# Swap by swap: a minibinder against an FMN reductase-like protein

The target is an NADPH-dependent FMN reductase-like domain-containing protein from Eggerthellaceae.

Target sequence: MGTWVVINGSPRLNGKCARIIRMLKMSIEQSYPEVNLVEYEVGCMDVSGCNGCEFCKTNDGCIIEDDMTQFIDDLDTAERVFLVSPIYFAGAPSQLKAVLDRLQPFFWPYLERRKRGEPLPAKRPLSLFVVGDGGDPHGYEPLVASVRSSMALAGFAIEETVPLIGIDRLKREHLGKWGVA

Starting binder: MSQADRDYEGAANLGDALAAAGMPLEEIAARVRRFLEEAGSPDDNDEIVEIIMYDPRQKRRRAQ

Backbone model:
Amino acid sequence: MGTWVVINGSPRLNGKCARIIRMLKMSIEQSYPEVNLVEYEVGCMDVSGCNGCEFCKTNDGCIIEDDMTQFIDDLDTAERVFLVSPIYFAGAPSQLKAVLDRLQPFFWPYLERRKRGEPLPAKRPLSLFVVGDGGDPHGYEPLVASVRSSMALAGFAIEETVPLIGIDRLKREHLGKWGVA
Amino acid sequence: MSQADRDYEGAANLGDALAAAGMPLEEIAARVRRFLEEAGSPDDNDEIVEIIMYDPRQKRRRAQ
Repeated sequence: MGTWVVINGSPRLNGKCARIIRMLKMSIEQSYPEVNLVEYEVGCMDVSGCNGCEFCKTNDGCIIEDDMTQFIDDLDTAERVFLVSPIYFAGAPSQLKAVLDRLQPFFWPYLERRKRGEPLPAKRPLSLFVVGDGGDPHGYEPLVASVRSSMALAGFAIEETVPLIGIDRLKREHLGKWGVA
Repeated sequence: MSQADRDYEGAANLGDALAAAGMPLEEIAARVRRFLEEAGSPDDNDEIVEIIMYDPRQKRRRAQ
């Protein structure tokens, strides 16, 4: 059918986020075997943070050549995104935040479209899975806000936020509709 | 982090190390299962092994 992108937002290679990613992939491939499923792991990506140079304001894309190039290409064609992220100090891990910040090239065309009064394209769905052990008194709204703000520029809206906080024995049922076979 | 989480991470790390050493997938699965059984994991070890070994698109990362 089309391309779906799955993002492991954790720097931990085989932690709970990685387990959730594998469970999602199994469920998706069973239910939607024709989908081209593409995975990204922020802990394995070669990505430099945005340096604020504004090269992308007047040029096509970012001047930094790294794994963001292929990632953005896949986002452009993706019909759906799954993002699984742990909570680091209420927010995204630095590795994920660097990826989100590098979506800045999408901002300038969005701004021009708004200035011309052109209708915005319908946003594509993103499912956000939030993983934590519990006990953080500040919650995770900064993580959600960061994802919402950056991914909206790339053309995605959060369709659902699935909190996976303090779960002792992770099971498929915890993934909501994506865990049901 | 629960003991089940630590057991899963240990088993998955073992699987990765064996794959890097070139071990065939069937043997990796058997070794990972033995790890989980020896740890006394209370979860369904068949399901955990399936999750750990399920990565038909693992080669996507290597194309970078």

Every structure and binding outcome here is computed rather than measured.

## Round 1: E47R/R57K

E47R/R57K is predicted to be roughly neutral, so the starting design remains the current lead. In binder helix 3, E47 forms a salt bridge with target R172, and R57 with target E29. One swap reverses a charge and the other preserves one, but the variant cannot be placed reliably, so contacts don't explain the tie.

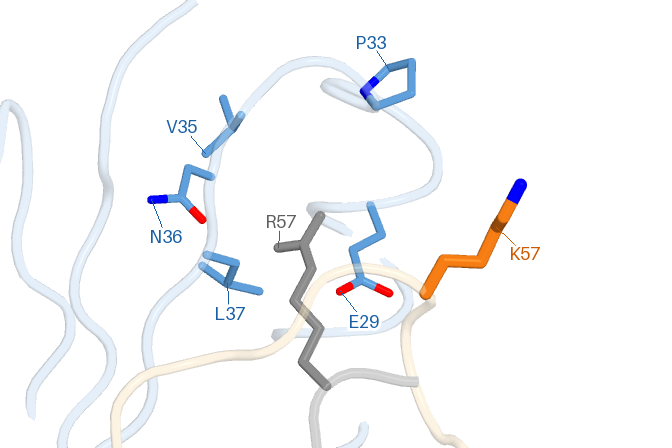
R57K, overlaid on the earlier pose near target E29, with the old side chain gray, the new one orange and target residues blue. Each close-up shows one of several predicted models, with close polar atoms joined by dashes; the text goes by what most predictions agree on, which may be fewer bonds.

## Round 2: Y8W/R60Y

With Y8W/R60Y in place, predicted binding is about the same as for the current lead. In helix 1, Y8 rests against target R19. W8 also reaches target R22 and hydrogen-bonds to the backbone of N14 and G15. Meanwhile, binder position 60 loses its contact with target V38, and the pose shifts. Gains and losses may cancel, and neither swap is kept.

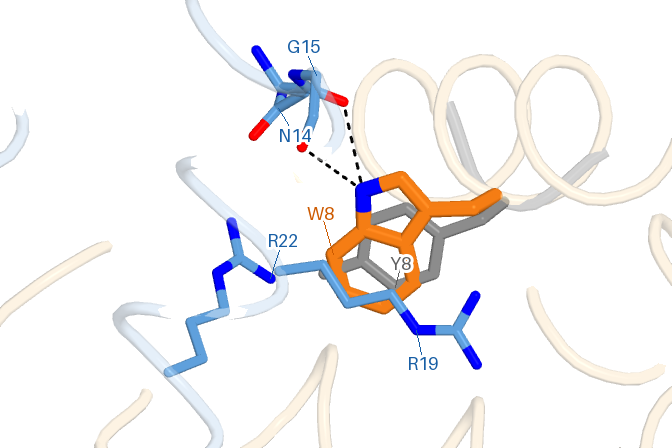
Y8W beside target N14, G15, R19 and R22.

## Round 3: D43P/I51L

For D43P/I51L, predicted affinity falls, and the pair is dropped. Proline removes the loop charge that pairs with target R169, while leucine reshapes a helix 3 side chain nestled against target R22, M23 and M26. Either could hurt, but the variant's pose is too uncertain to say.

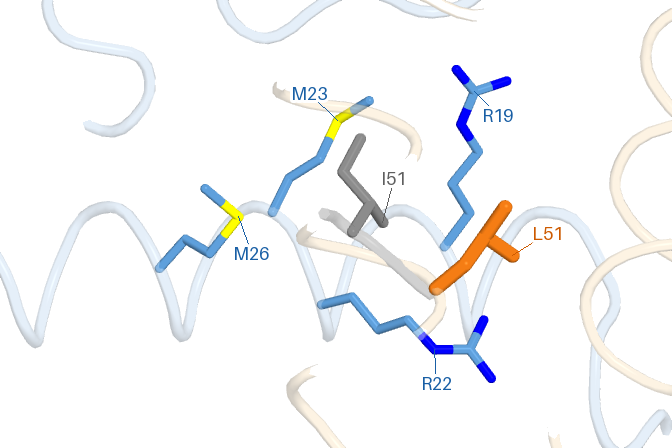
I51L with target R19, R22, M23 and M26.

## Round 4: D55S/Q58E

The computed call on D55S/Q58E is favorable, making it the current lead. Neither original helix 3 residue holds a steady target contact. Now E58 forms a salt bridge with target K25, despite the nearby acids E29 and E39, and S55 grazes target R22.

The pose shifts too: binder D16 and Y54 gain contacts with target R22, while binder S2 loses its hydrogen bond to target D168 and binder E50 leaves target M26. The new charge pairs plausibly help, though neither swap can be credited alone.

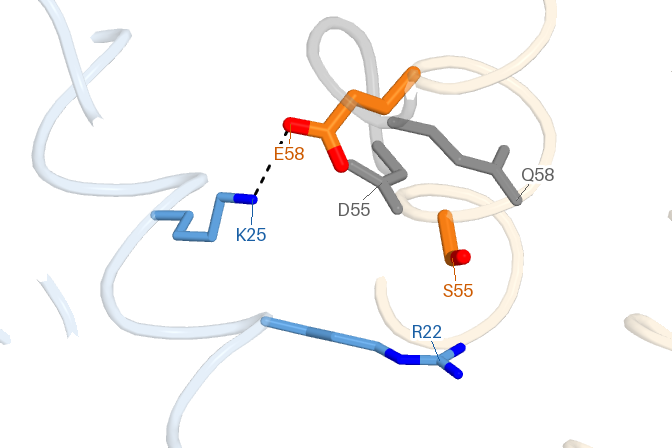
D55S/Q58E near target R22 and K25, with the old binder overlaid on the new pose.

## Round 5: Y54M

Next is Y54M, and modelled binding worsens. Methionine keeps this helix 3 position against target R22, K25 and M26, but loses tyrosine's packing and hydrogen bond with target E29. Binder D16 and I52 also lose their links to target R22. The ring and hydroxyl seem to offer something a flexible hydrophobic chain cannot, and Y54 stays.

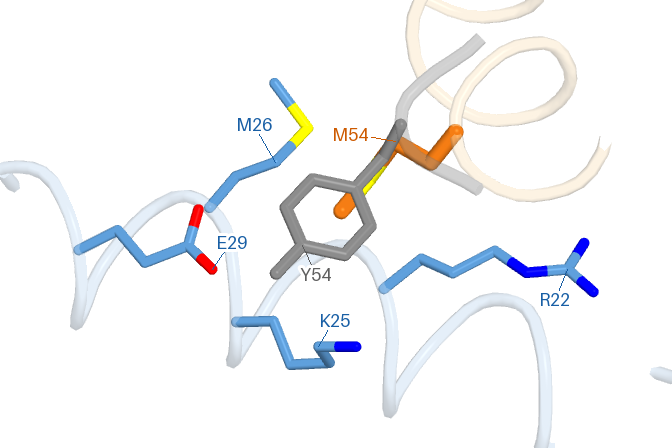
Y54M among target R22, K25, M26 and E29.

## Round 6: P56V

P56V is predicted to be a far better binder and becomes the current lead. Neither residue makes steady contact with the target, so the effect is probably indirect. Proline lacks the backbone NH used in helical hydrogen bonding, and replacing it may steady helix 3.

Elsewhere, binder S2 regains its hydrogen bond to target D168, D5 settles against target K16, and Y8 hydrogen-bonds to target R22. Binder D16 and I52 give up their links to that arginine, so those appear dispensable.

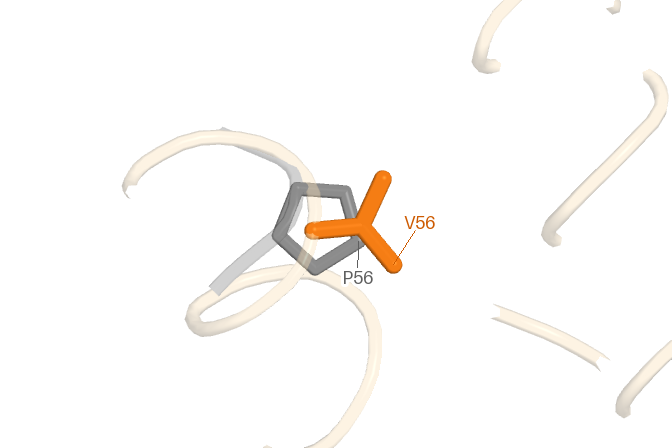
P56V, with no target residue close enough to draw.

## Round 7: A12V/P42R

With A12V/P42R, binding is expected to be far weaker than for the current lead, and both are discarded. In helix 1, V12 touches target N14 as alanine does, but binder E9 loses its contact there. The loop swap removes a backbone hydrogen bond to target R169, and R42 finds no steady partner. Crowding at position 12 and added positive charge near a basic surface are both plausible causes.

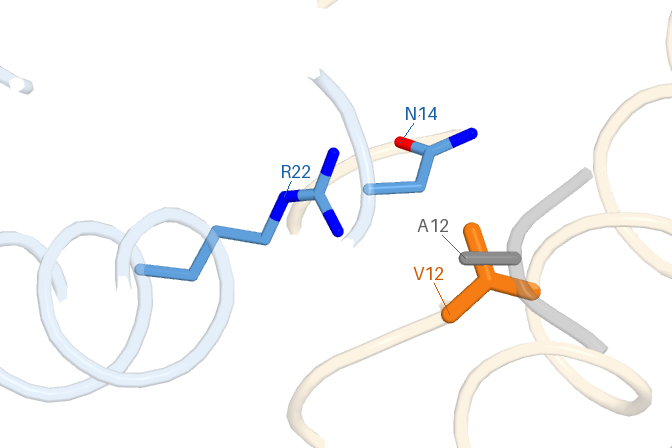
A12V beside target N14 and R22.

## Round 8: A4Y/E58Y

For A4Y/E58Y, predicted affinity falls sharply, leaving the current lead unchanged. In helix 1, Y4 lies against target R19 and R169, where alanine only skims the surface. Y58 still touches target K25 but cannot form the salt bridge. The binder loop also loses its P42 hydrogen bond to target R169 and its D43 salt bridge to target R19. Extra aromatic contact apparently fails to repay these polar losses.

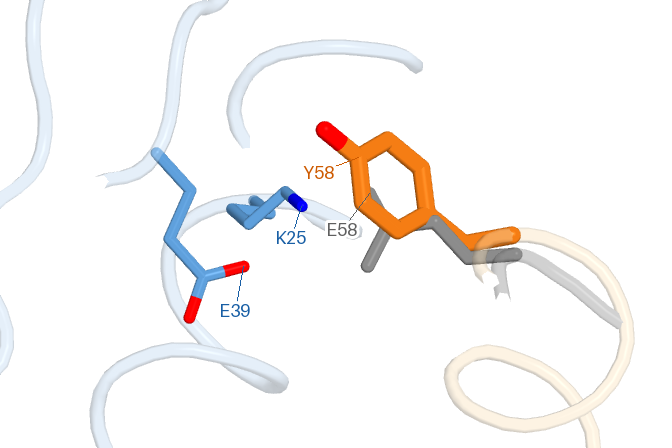
E58Y near target K25 and E39.

## Round 9: A12T

The computed verdict on A12T is strongly unfavorable, so alanine stays. Threonine still meets target N14, but binder D5 loses packing against target K16, and binder D43 loses a salt bridge to target R169. Threonine and valine are both beta-branched, bulkier than alanine and less suited to helices. This suggests that A12V could have contributed to the loss in round 7.

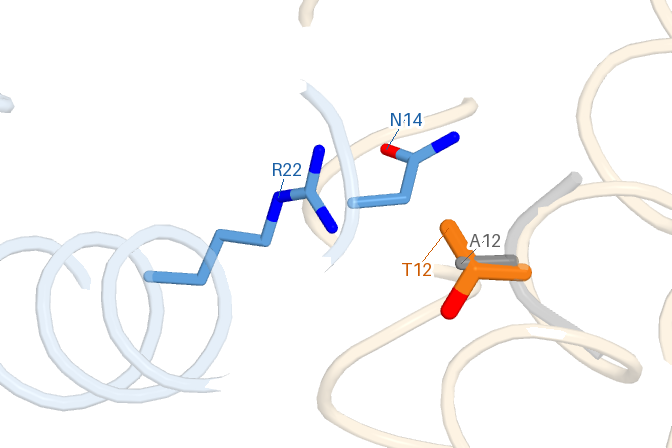
A12T beside target N14 and R22.

## Round 10: I48V

Next comes I48V, and modelled binding improves, giving a new current lead. Both side chains only brush target R19 from helix 3, and the one gain is binder S2 resting against target D168. Trimming a methyl group may let the binder seat better, but the contacts don't really explain the improvement.

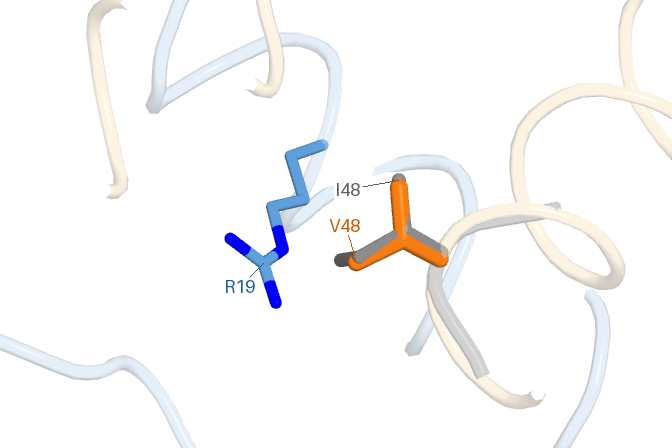
I48V near target R19.

## Round 11: D5Y

D5Y is predicted to be a far worse binder and is dropped. From helix 1, D5 both touches target K16 and forms a salt bridge with it. Tyrosine lies against target K16, D168 and L170 and hydrogen-bonds to the backbone of I167 and L170. That looks like a richer interface, but the lost charge pair seems to matter more.

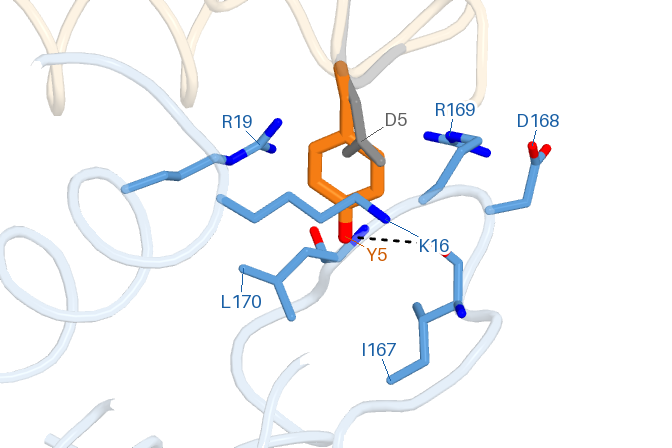
D5Y with target K16, I167, D168 and L170.

## Round 12: D43Y/E47D

With D43Y/E47D in place, predicted binding is far weaker, and the current lead stands. Loop position 43 trades a salt bridge with target R19 for packing against target R169. The shorter D47 still pairs with target R172, while binder S2 and D5 lose some packing. Removing the loop's acid is the likelier cause, although neither swap is tested alone.

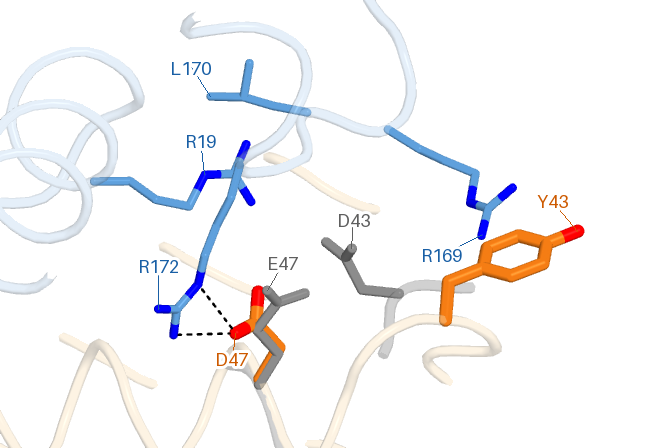
D43Y/E47D with target R19, R169, L170 and R172.

## Round 13: D5L

For D5L, expected affinity drops steeply, so aspartate is retained. Leucine keeps the contact with target K16 but not the salt bridge, and binder I51 gains contact with target R19. With aromatic and aliphatic replacements both faring badly, negative charge looks like the important feature at position 5.

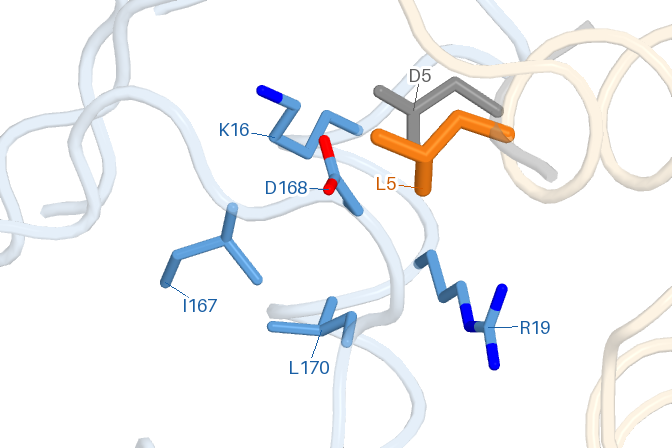
D5L near target K16, R19 and D168.

## Round 14: V48L/E58Q

The prediction for V48L/E58Q is unfavorable, and neither is carried forward. L48, like valine, only grazes target R19. Q58 reduces the salt bridge with target K25 to a hydrogen bond, though it also removes the like-charge proximity to target E29 and E39. The lost charge, the restored bulk at position 48, or both could be responsible.

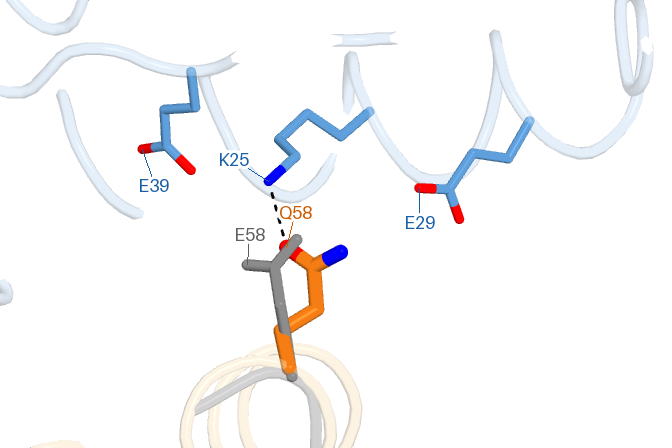
E58Q with target K25, E29 and E39.

## Round 15: S2D

Turning to S2D, modelled binding worsens, and serine stays. Near the binder's N-terminus, S2 sits against target D168 and hydrogen-bonds to its backbone. Aspartate remains in contact but loses that bond and puts one acid beside another, which probably explains the penalty.

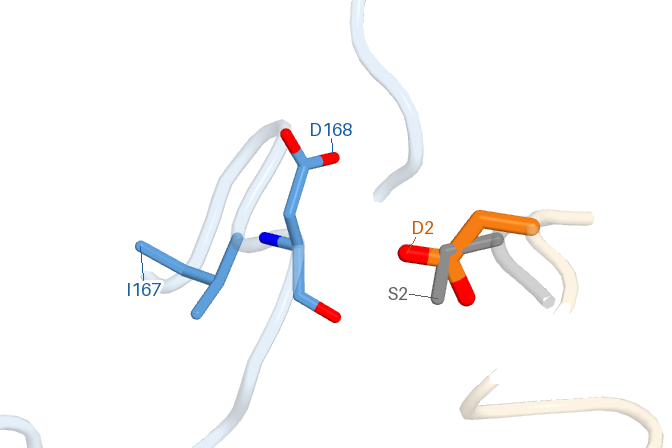
S2D beside target I167 and D168.

## Round 16: E9R/V48W

E9R/V48W is predicted to bind far worse and is discarded. In helix 1, E9 pairs with target R12 and touches target N14, so arginine could introduce repulsion. Tryptophan adds considerable bulk at position 48, where trimming helped. Both explanations are tentative because the variant has no dependable pose.

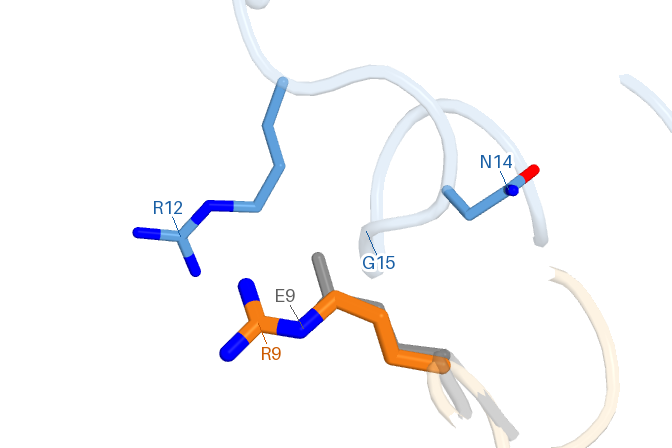
E9R near target R12, N14 and G15.

## What this target wants

The best design comes from round 10. It carries I48V/D55S/P56V/Q58E and is predicted to bind far better than the start, with a confidently modelled interface.

Final sequence: MSQADRDYEGAANLGDALAAAGMPLEEIAARVRRFLEEAGSPDDNDEVVEIIMYSVREKRRRAQ

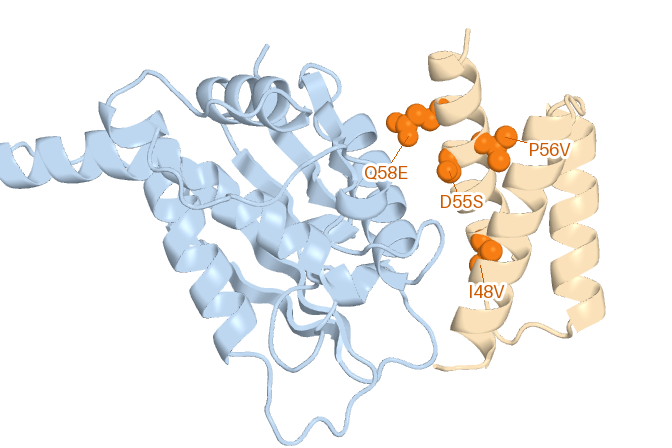
The final complex, with the target pale blue, the binder pale orange and side chains changed from the start as orange spheres.

The predictions favor binder acids facing the target's basic residues: D5 with K16, E9 with R12, D43 with R19, E47 and E50 with R172, and E58 with K25. The evidence is cleanest for D5. E50 is untested, the others change only in paired swaps, and the pair reversing E47 comes out level.

Alongside these charges, the favored design sets hydrophobic I51 against target M23 and M26 and uses tyrosine at 54 to reach target E29. Binder Y8 and S55 hydrogen-bond to target R22, binder N13 and D16 to target N14, and binder S2 to the backbone of target D168. The predictions also prefer alanine at 12, valine at 48 and valine over proline at 56, even though the last two make little or no target contact.

They disfavor beta-branching at binder position 12, an acid beside target D168, and giving up salt bridges for larger uncharged side chains, even when those add contacts.